# Side-chain swaps in a minibinder for a STAS domain protein

Target, a STAS domain-containing protein from Pseudomonadota: MQIKTDDYDITFDATTHVIICKGSLLLSGSDEYAPLLELMNQAAEQPIEELTLDVRGLEFLNSSGINTMTKFVINVRNKKNLQLAVIGYEQVPWQVRLLKNLQRLMPTLTLQLE

Starting binder, 84 residues: QPLSEDRLDDLSPEVQEIIIDFLKELAEVAEEVDPFADIPSNELMDEFFDELFDRAENEEEVVRLIPRQRRRLRELERRYRRSQ

The predicted pose of the binder on its target:
Amino acid sequence: MQIKTDDYDITFDATTHVIICKGSLLLSGSDEYAPLLELMNQAAEQPIEELTLDVRGLEFLNSSGINTMTKFVINVRNKKNLQLAVIGYEQVPWQVRLLKNLQRLMPTLTLQLE
Amino acid sequence: QPLSEDRLDDLSPEVQEIIIDFLKELAEVAEEVDPFADIPSNELMDEFFDELFDRAENEEEVVRLIPRQRRRLRELERRYRRSQ
């Protein structure tokens, strides 16, 4: 599953069970983010025990994008048998802030800061 | 003693839902204030979680904290609308 434009590339790799986010996510509101949220939620519906969200490749993520990530994590936390890992760069302050807040929202997730 | 930052799941399902609903409201206001910057959503989430885990010692304090946080959020929204 993939949504790719000149500005961003969101891919679910079914072999590794990783959602890979690259580029700049600066869409104007939840309506425009709905297809990305659907891709991420479809990844969480796969018959898998572990799912990874990798945001290291994101240069920018706006408030509507943060809202979308929050909605995704709310959905995942409501699934009892799905483990979530999130990956970001320690040197990118907004990634660190986002992923730590997602961990506060879902305390069982695994946080990887590289 | 404040609640541990890793202990949202230790709260009752009812209180967890109250917190989740507030986080959805927070995100909607942050999106309205500045839909293109990451700072409002992240900063507001940081402040909320810090206050929650730094101050609340039990579920009753969490329940009392939420209306206060909601009023603060609505004041931020009103200030933004006045500046438009």

The target's site combines polar residues (Asn62, Ser63, Ser64, Asn67, Asn101), hydrophobic ones (Ile66, Ile74, Trp94, Leu98, Leu105, Pro107) and three arginines (Arg77, Arg97, Arg104). All structures and outcomes here are computed, not measured.

Each variant is compared with its parent, the best design so far. Swapped residues belong to the binder, and the partners they contact belong to the target.

## D6I

Problem: Asp6, in a loop, grazes the target's Pro107. True or false: D6I is predicted to bind less tightly than the parent.

Solution: True. The complex is no longer placed with confidence, which so faint a contact does not explain.

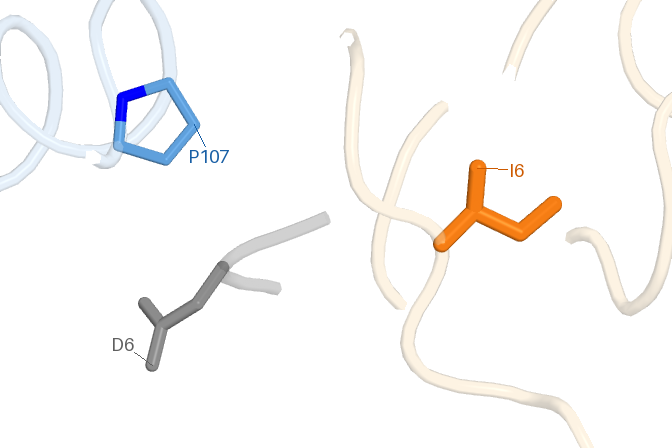
D6I near Pro107, overlaid on the parent's pose, with the old side chain gray, the new one orange and the target blue. The close-ups each come from a single predicted structure, whose polar contacts are dashed; the text goes by what most predictions agree on, which may be fewer bonds.

## Q16M/E31Q/S41D

Problem: Gln16 hydrogen-bonds to the target's Arg77, and Glu31 to Ser30, Ser64 and Asn67. Ser41 rests against Ser63 and Ile66. Does predicted binding get worse or better?

Solution: Worse, most likely, with no reliable placement. Methionine cannot replace glutamine's hydrogen bond, but any of the swaps could be responsible.

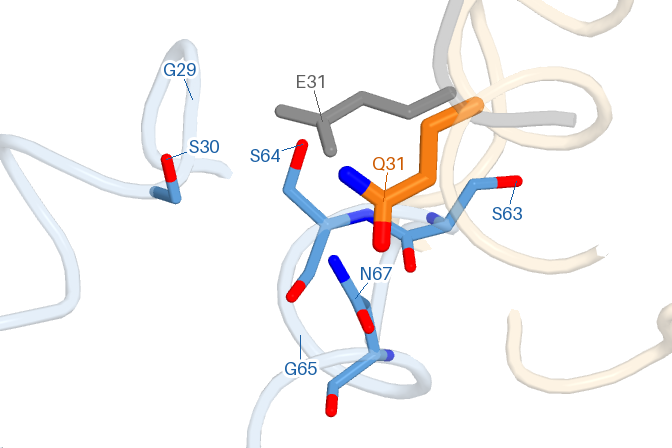
E31Q on the parent's pose, near Ser30, Ser64 and Asn67.

## E5D/L23H/E31K

Problem: Glu5 forms a salt bridge with the target's Arg104, Leu23 brushes Leu105, and Glu31 bonds to Ser30, Ser64 and Asn67. Judge this variant: does predicted binding drop?

Solution: Yes, it drops, and the docking is uncertain. One possible cause is that lysine cannot accept hydrogen bonds as glutamate does.

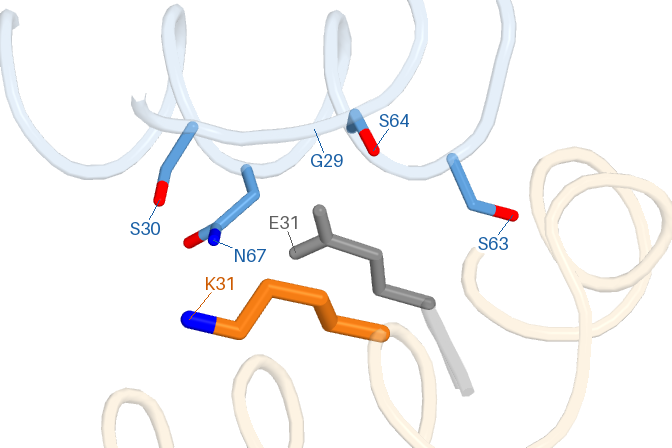
E31K on the parent's pose, near Ser30, Ser64 and Asn67.

## D34L

Problem: Asp34, in a loop, hydrogen-bonds through its backbone to the target's Ser63. How would you describe the predicted impact of D34L on binding?

Solution: Negative, most likely, with no dependable pose. Leucine retains the backbone groups, so aspartate may matter for the loop's shape.

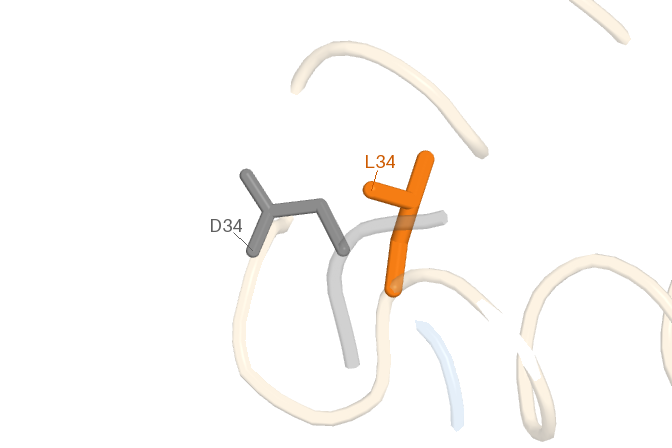
D34L, with no target residue close enough to draw.

## A30E/S41H/F49D

Problem: Ala30 skims the target's Ser63, Ser41 meets Ser63 and Ile66, and Phe49 lies against Arg104 and Leu105. True or false: this variant is expected to bind less tightly.

Solution: True, and its position is unsettled. Crowding near Ser63 and loss of the aromatic ring are both plausible causes.

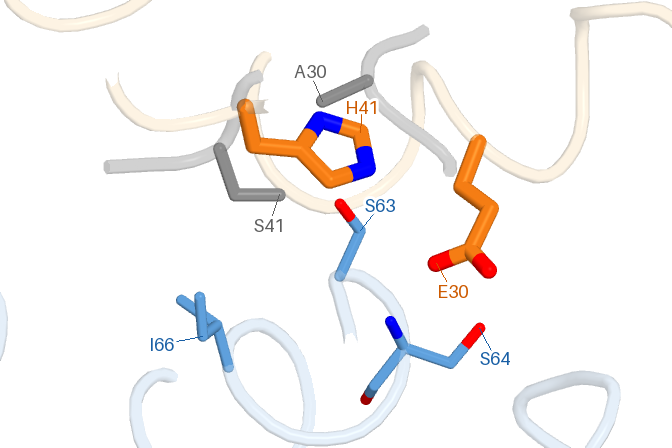
S41H and A30E on the parent's pose, near Ser63, Ser64 and Ile66.

## M45N

Problem: Met45, in the second helix, leans on the target's Asn101. Does M45N make modelled binding worse or better?

Solution: Worse, most likely, and no convincing complex emerges. Shorter, polar asparagine probably cannot fill methionine's space.

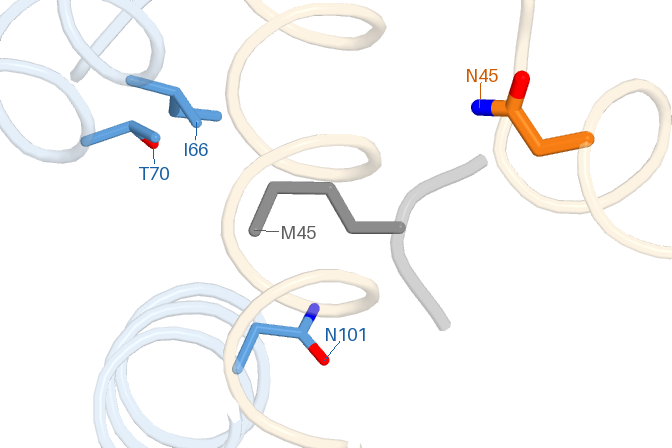
M45N on the parent's pose, near Ile66, Thr70 and Asn101.

## L23V/F49V/F53H

Problem: Leu23 just reaches the target's Leu105, Phe49 covers Arg104 and Leu105, and Phe53 also meets Arg104. Does predicted binding drop?

Solution: Yes, it drops, leaving the pose in doubt. Together, the swaps probably remove too much nonpolar surface.

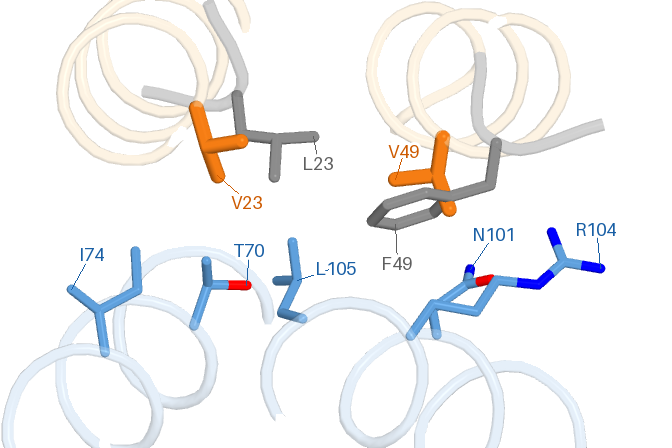
F49V and L23V near Thr70, Arg104 and Leu105.

## D9N/F36D/N42L

Problem: Asp9 pairs with the target's Arg77 and touches Pro107, while Phe36 touches Ser28. Asn42 contacts Arg97 and Leu98 and hydrogen-bonds with Trp94 and Asn101. What is the expected impact on binding?

Solution: Negative, most likely, without a trustworthy pose. Neutralizing Asp9 may contribute, but no swap can be singled out.

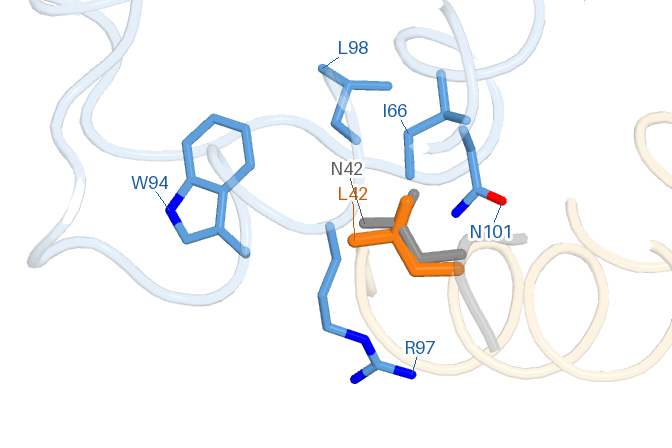
N42L near Ile66, Trp94, Arg97 and Leu98.

## K24Q/E31K/S41T

Problem: Lys24 lies against the target's Ile74, Glu31 bonds to Ser30, Ser64 and Asn67, and Ser41 meets Ser63 and Ile66. True or false: predicted binding is weaker than the parent's.

Solution: True, and the docking is ambiguous. Another loss involving Glu31 suggests that it matters, without isolating it.

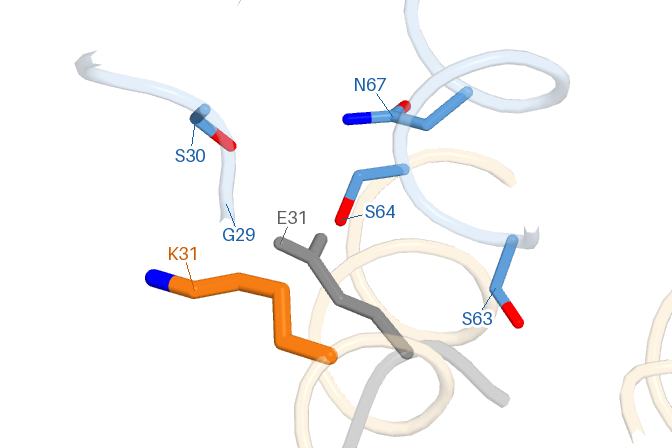
E31K near Ser30, Ser64 and Asn67.

## K24L/D38N

Problem: Lys24, in the first helix, contacts the target's Ile74. Asp38 grazes Leu61, Asn62, Ser63, Ile66 and Trp94. Does predicted binding get worse or better?

Solution: Better, most likely, and this becomes the parent. Leu24 keeps the Ile74 contact, while Asn38 has no steady partner. The binder's Glu5 gains packing against Arg104, and its Asp46 loses a hydrogen bond to Asn101. Both swaps remove charge near hydrophobic residues, so either could help.

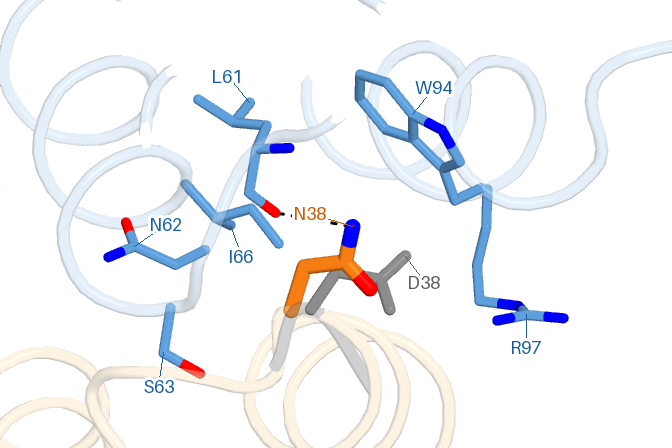
D38N near Leu61, Asn62, Ile66 and Trp94.

## D9I

Problem: Asp9, in a loop, forms a salt bridge with the target's Arg77 and touches Pro107. Does predicted binding drop with D9I?

Solution: Yes, it drops sharply, and the placement becomes unreliable. Isoleucine cannot pair with arginine, so the charge probably matters, consistent with the earlier variant containing D9N.

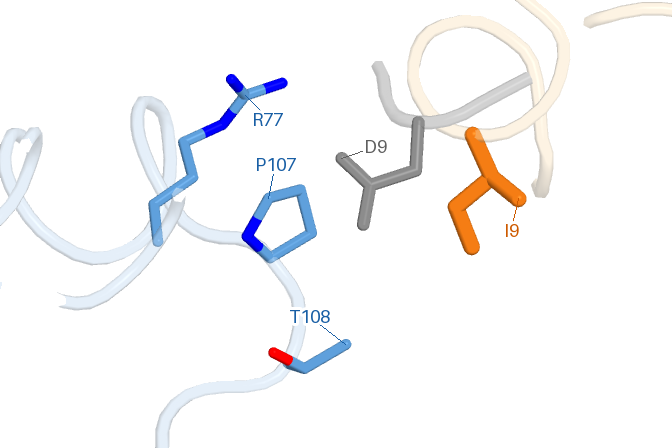
D9I on the parent's pose, near Arg77, Pro107 and Thr108.

## A27P/E28I/A37S

Problem: Ala27 touches the target's Asn67 and bonds to it through the backbone. Glu28 has no steady partner, and Ala37 now only brushes Ser63. How would you describe the predicted impact on binding?

Solution: Negative, most likely, with an uncertain pose. Proline may distort the first helix, though it is not tested alone.

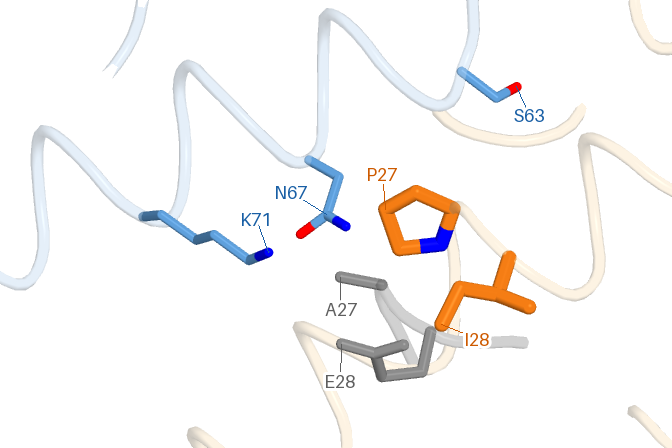
A27P and E28I near Ser63, Asn67 and Lys71.

## M45Y/D50L

Problem: Met45 rests on the target's Asn101, and Asp50 pairs with Arg104. True or false: this variant is predicted to bind less tightly.

Solution: True, by a wide margin, and no clear docking remains. Tyrosine may be too bulky, and leucine cannot form the salt bridge.

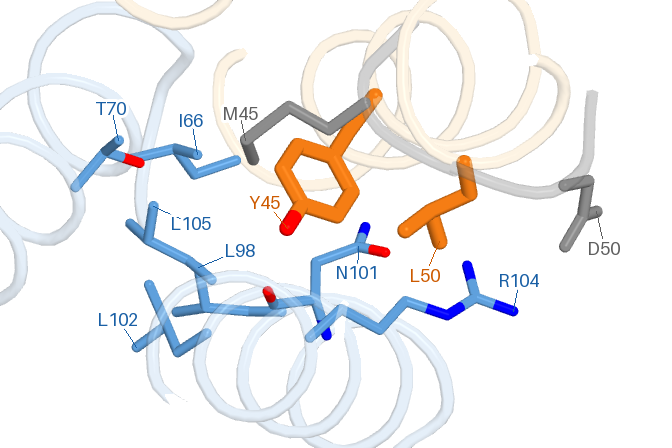
M45Y and D50L on the parent's pose, near Asn101, Arg104 and Leu105.

## N38T/N42Q/D46Y

Problem: Asn38 lacks a steady partner. Asn42 contacts the target's Ile66, Arg97 and Leu98 and bonds with Trp94 and Asn101. Asp46 touches Arg97 and pairs with Arg104. Is modelled binding worse or better?

Solution: Worse, most likely, and the arrangement is doubtful. Losing an acid between two arginines is one possible cause.

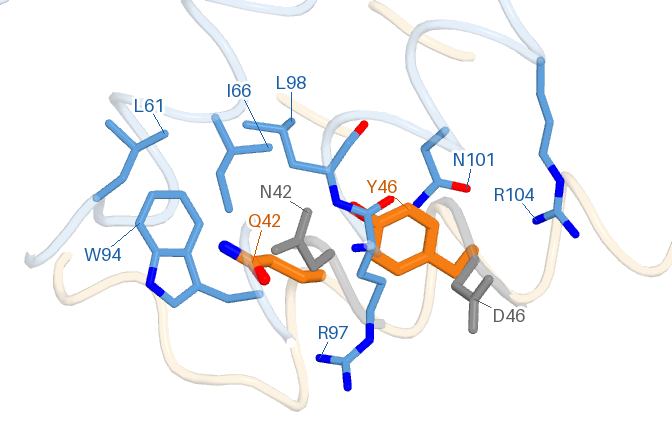
N42Q and D46Y on the parent's pose, near Trp94, Arg97 and Arg104.

## F49I

Problem: Phe49 lies across the target's Asn101, Arg104 and Leu105. Judge F49I: does predicted binding drop?

Solution: Yes, steeply, with no credible pose. Like the variants with aspartate or valine here, this suggests that the broad, flat ring matters.

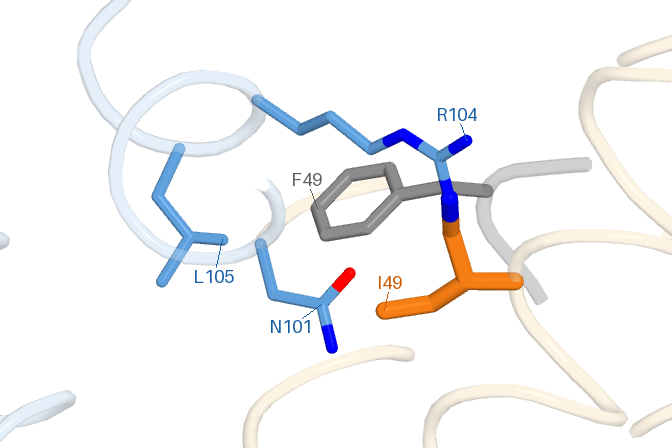
F49I near Asn101, Arg104 and Leu105.

## A37S

Problem: Ala37, just before the second helix, barely reaches the target's Ser63. What is the predicted impact of A37S alone on binding?

Solution: Strongly positive, and the swap is carried forward. Ser37 makes backbone hydrogen bonds with Ser63. The binder's Leu24 gains contact with Lys71, Glu31 with Ser64, and Asn38 with Trp94, while Ser41 loses its bond to Asn67 and Asn42 loses Ile66 and Trp94. Since the new Ser63 bonds use the backbone, serine may act by steadying the loop. Its companions in A27P/E28I/A37S probably mask this benefit.

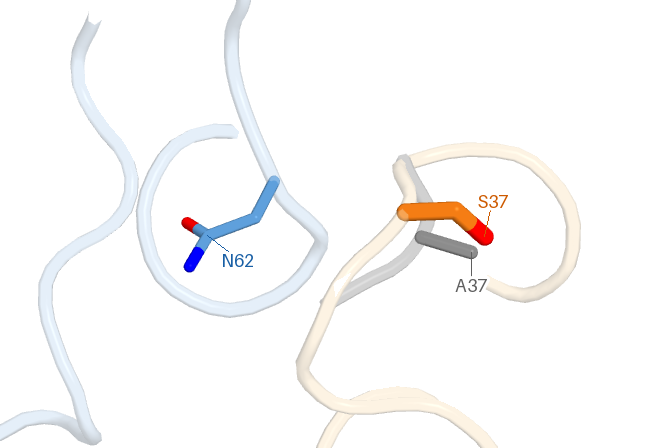
A37S beside Asn62.

## L8I/I20M/A27L

Problem: Leu8 touches the target's Leu105, Ile20 meets Ile74 and Arg77, and Ala27 contacts Asn67. True or false: this variant is expected to bind less tightly.

Solution: False; it is predicted to bind more tightly and becomes the parent. Ile8 shifts to Pro107, Met20 keeps both partners, and Leu27 reaches Thr70 as well as Asn67. The binder's Leu23 now packs against Thr70 and Leu105, while Ser41 stops packing against Ser63. Fuller nonpolar coverage probably helps, though no single swap can be credited.

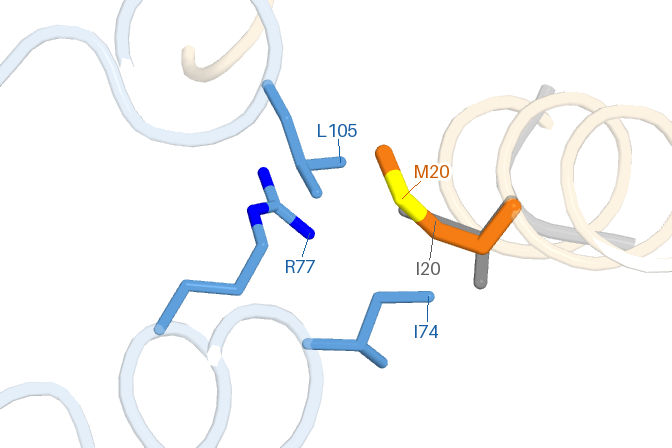
I20M near Ile74, Arg77 and Leu105.

## E5M/E31M/D46E

Problem: Glu5 pairs with the target's Arg104, and Glu31 bonds to Ser64. Asp46 pairs with Arg97 and bonds to Asn101. Does predicted binding get worse or better?

Solution: Much worse, most likely, with no secure placement. The methionines remove two acids with polar partners, and the longer glutamate may also fit poorly.

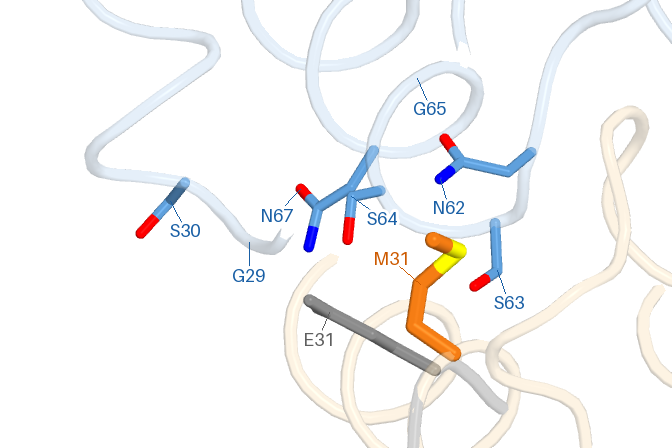
E31M on the parent's pose, near Ser63, Ser64 and Asn67.

## I39E/N42L/E43Q

Problem: Ile39 has no steady partner, Asn42 rests on the target's Arg97, and Glu43 grazes it. Does predicted binding drop?

Solution: No, it climbs, and all three swaps stay. Glu39 forms a salt bridge with Arg97, Leu42 nestles among Ile66, Trp94, Arg97 and Leu98, and Gln43 remains peripheral. The binder's Asn38 trades Trp94 for Asn62. Charge pairing and hydrophobic filling may both help. N42L also appears in an earlier losing variant, so its value may depend on the accompanying residues.

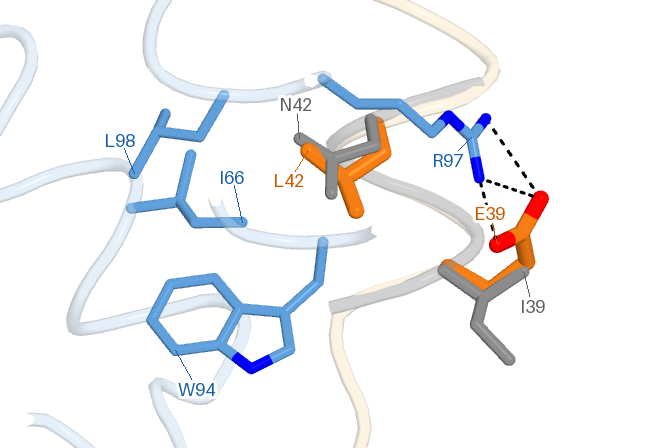
N42L and I39E near Ile66, Trp94, Arg97 and Leu98.

## What this target wants

The best design combines L8I/I20M/K24L/A27L/A37S/D38N/I39E/N42L/E43Q. Its interface is modelled confidently, and it is predicted to bind far better than the starting binder.

Final sequence: QPLSEDRIDDLSPEVQEIIMDFLLELLEVAEEVDPFSNEPSLQLMDEFFDELFDRAENEEEVVRLIPRQRRRLRELERRYRRSQ

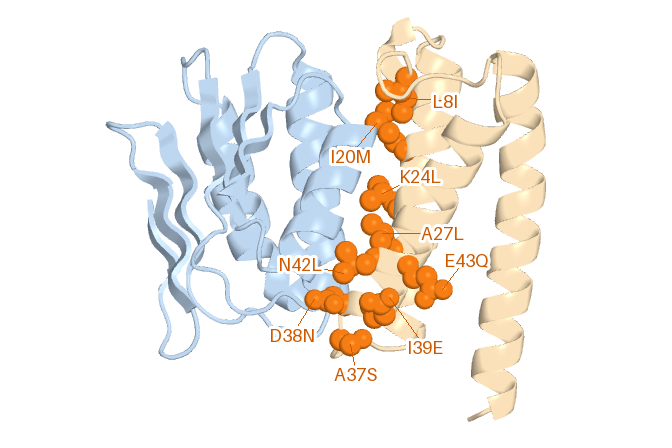
The final complex, with the target pale blue, the binder pale orange and the changed side chains as orange spheres.

The predictions favor binder acids facing the target's arginines: Asp9 at Arg77, Glu39 and Asp46 at Arg97, and Asp50 at Arg104. They favor nonpolar binder residues at 20, 23, 24 and 27 along the target's Thr70 and Ile74, leucine at 42 beside Trp94, and Met45, Phe49 and Phe53 over the Asn101 to Leu105 stretch. Around the target's Ser63 and Ser64, they favor serine at binder position 37, with Glu31, Asp34 and Ser41 retained.

Single swaps give the clearest evidence: they support Ser37 and argue against hydrophobic replacements for Asp6, Asp9 or Asp34 and against shrinking Met45 or Phe49. Grouped swaps also caution, less directly, against replacing Glu31 or putting proline in the first helix.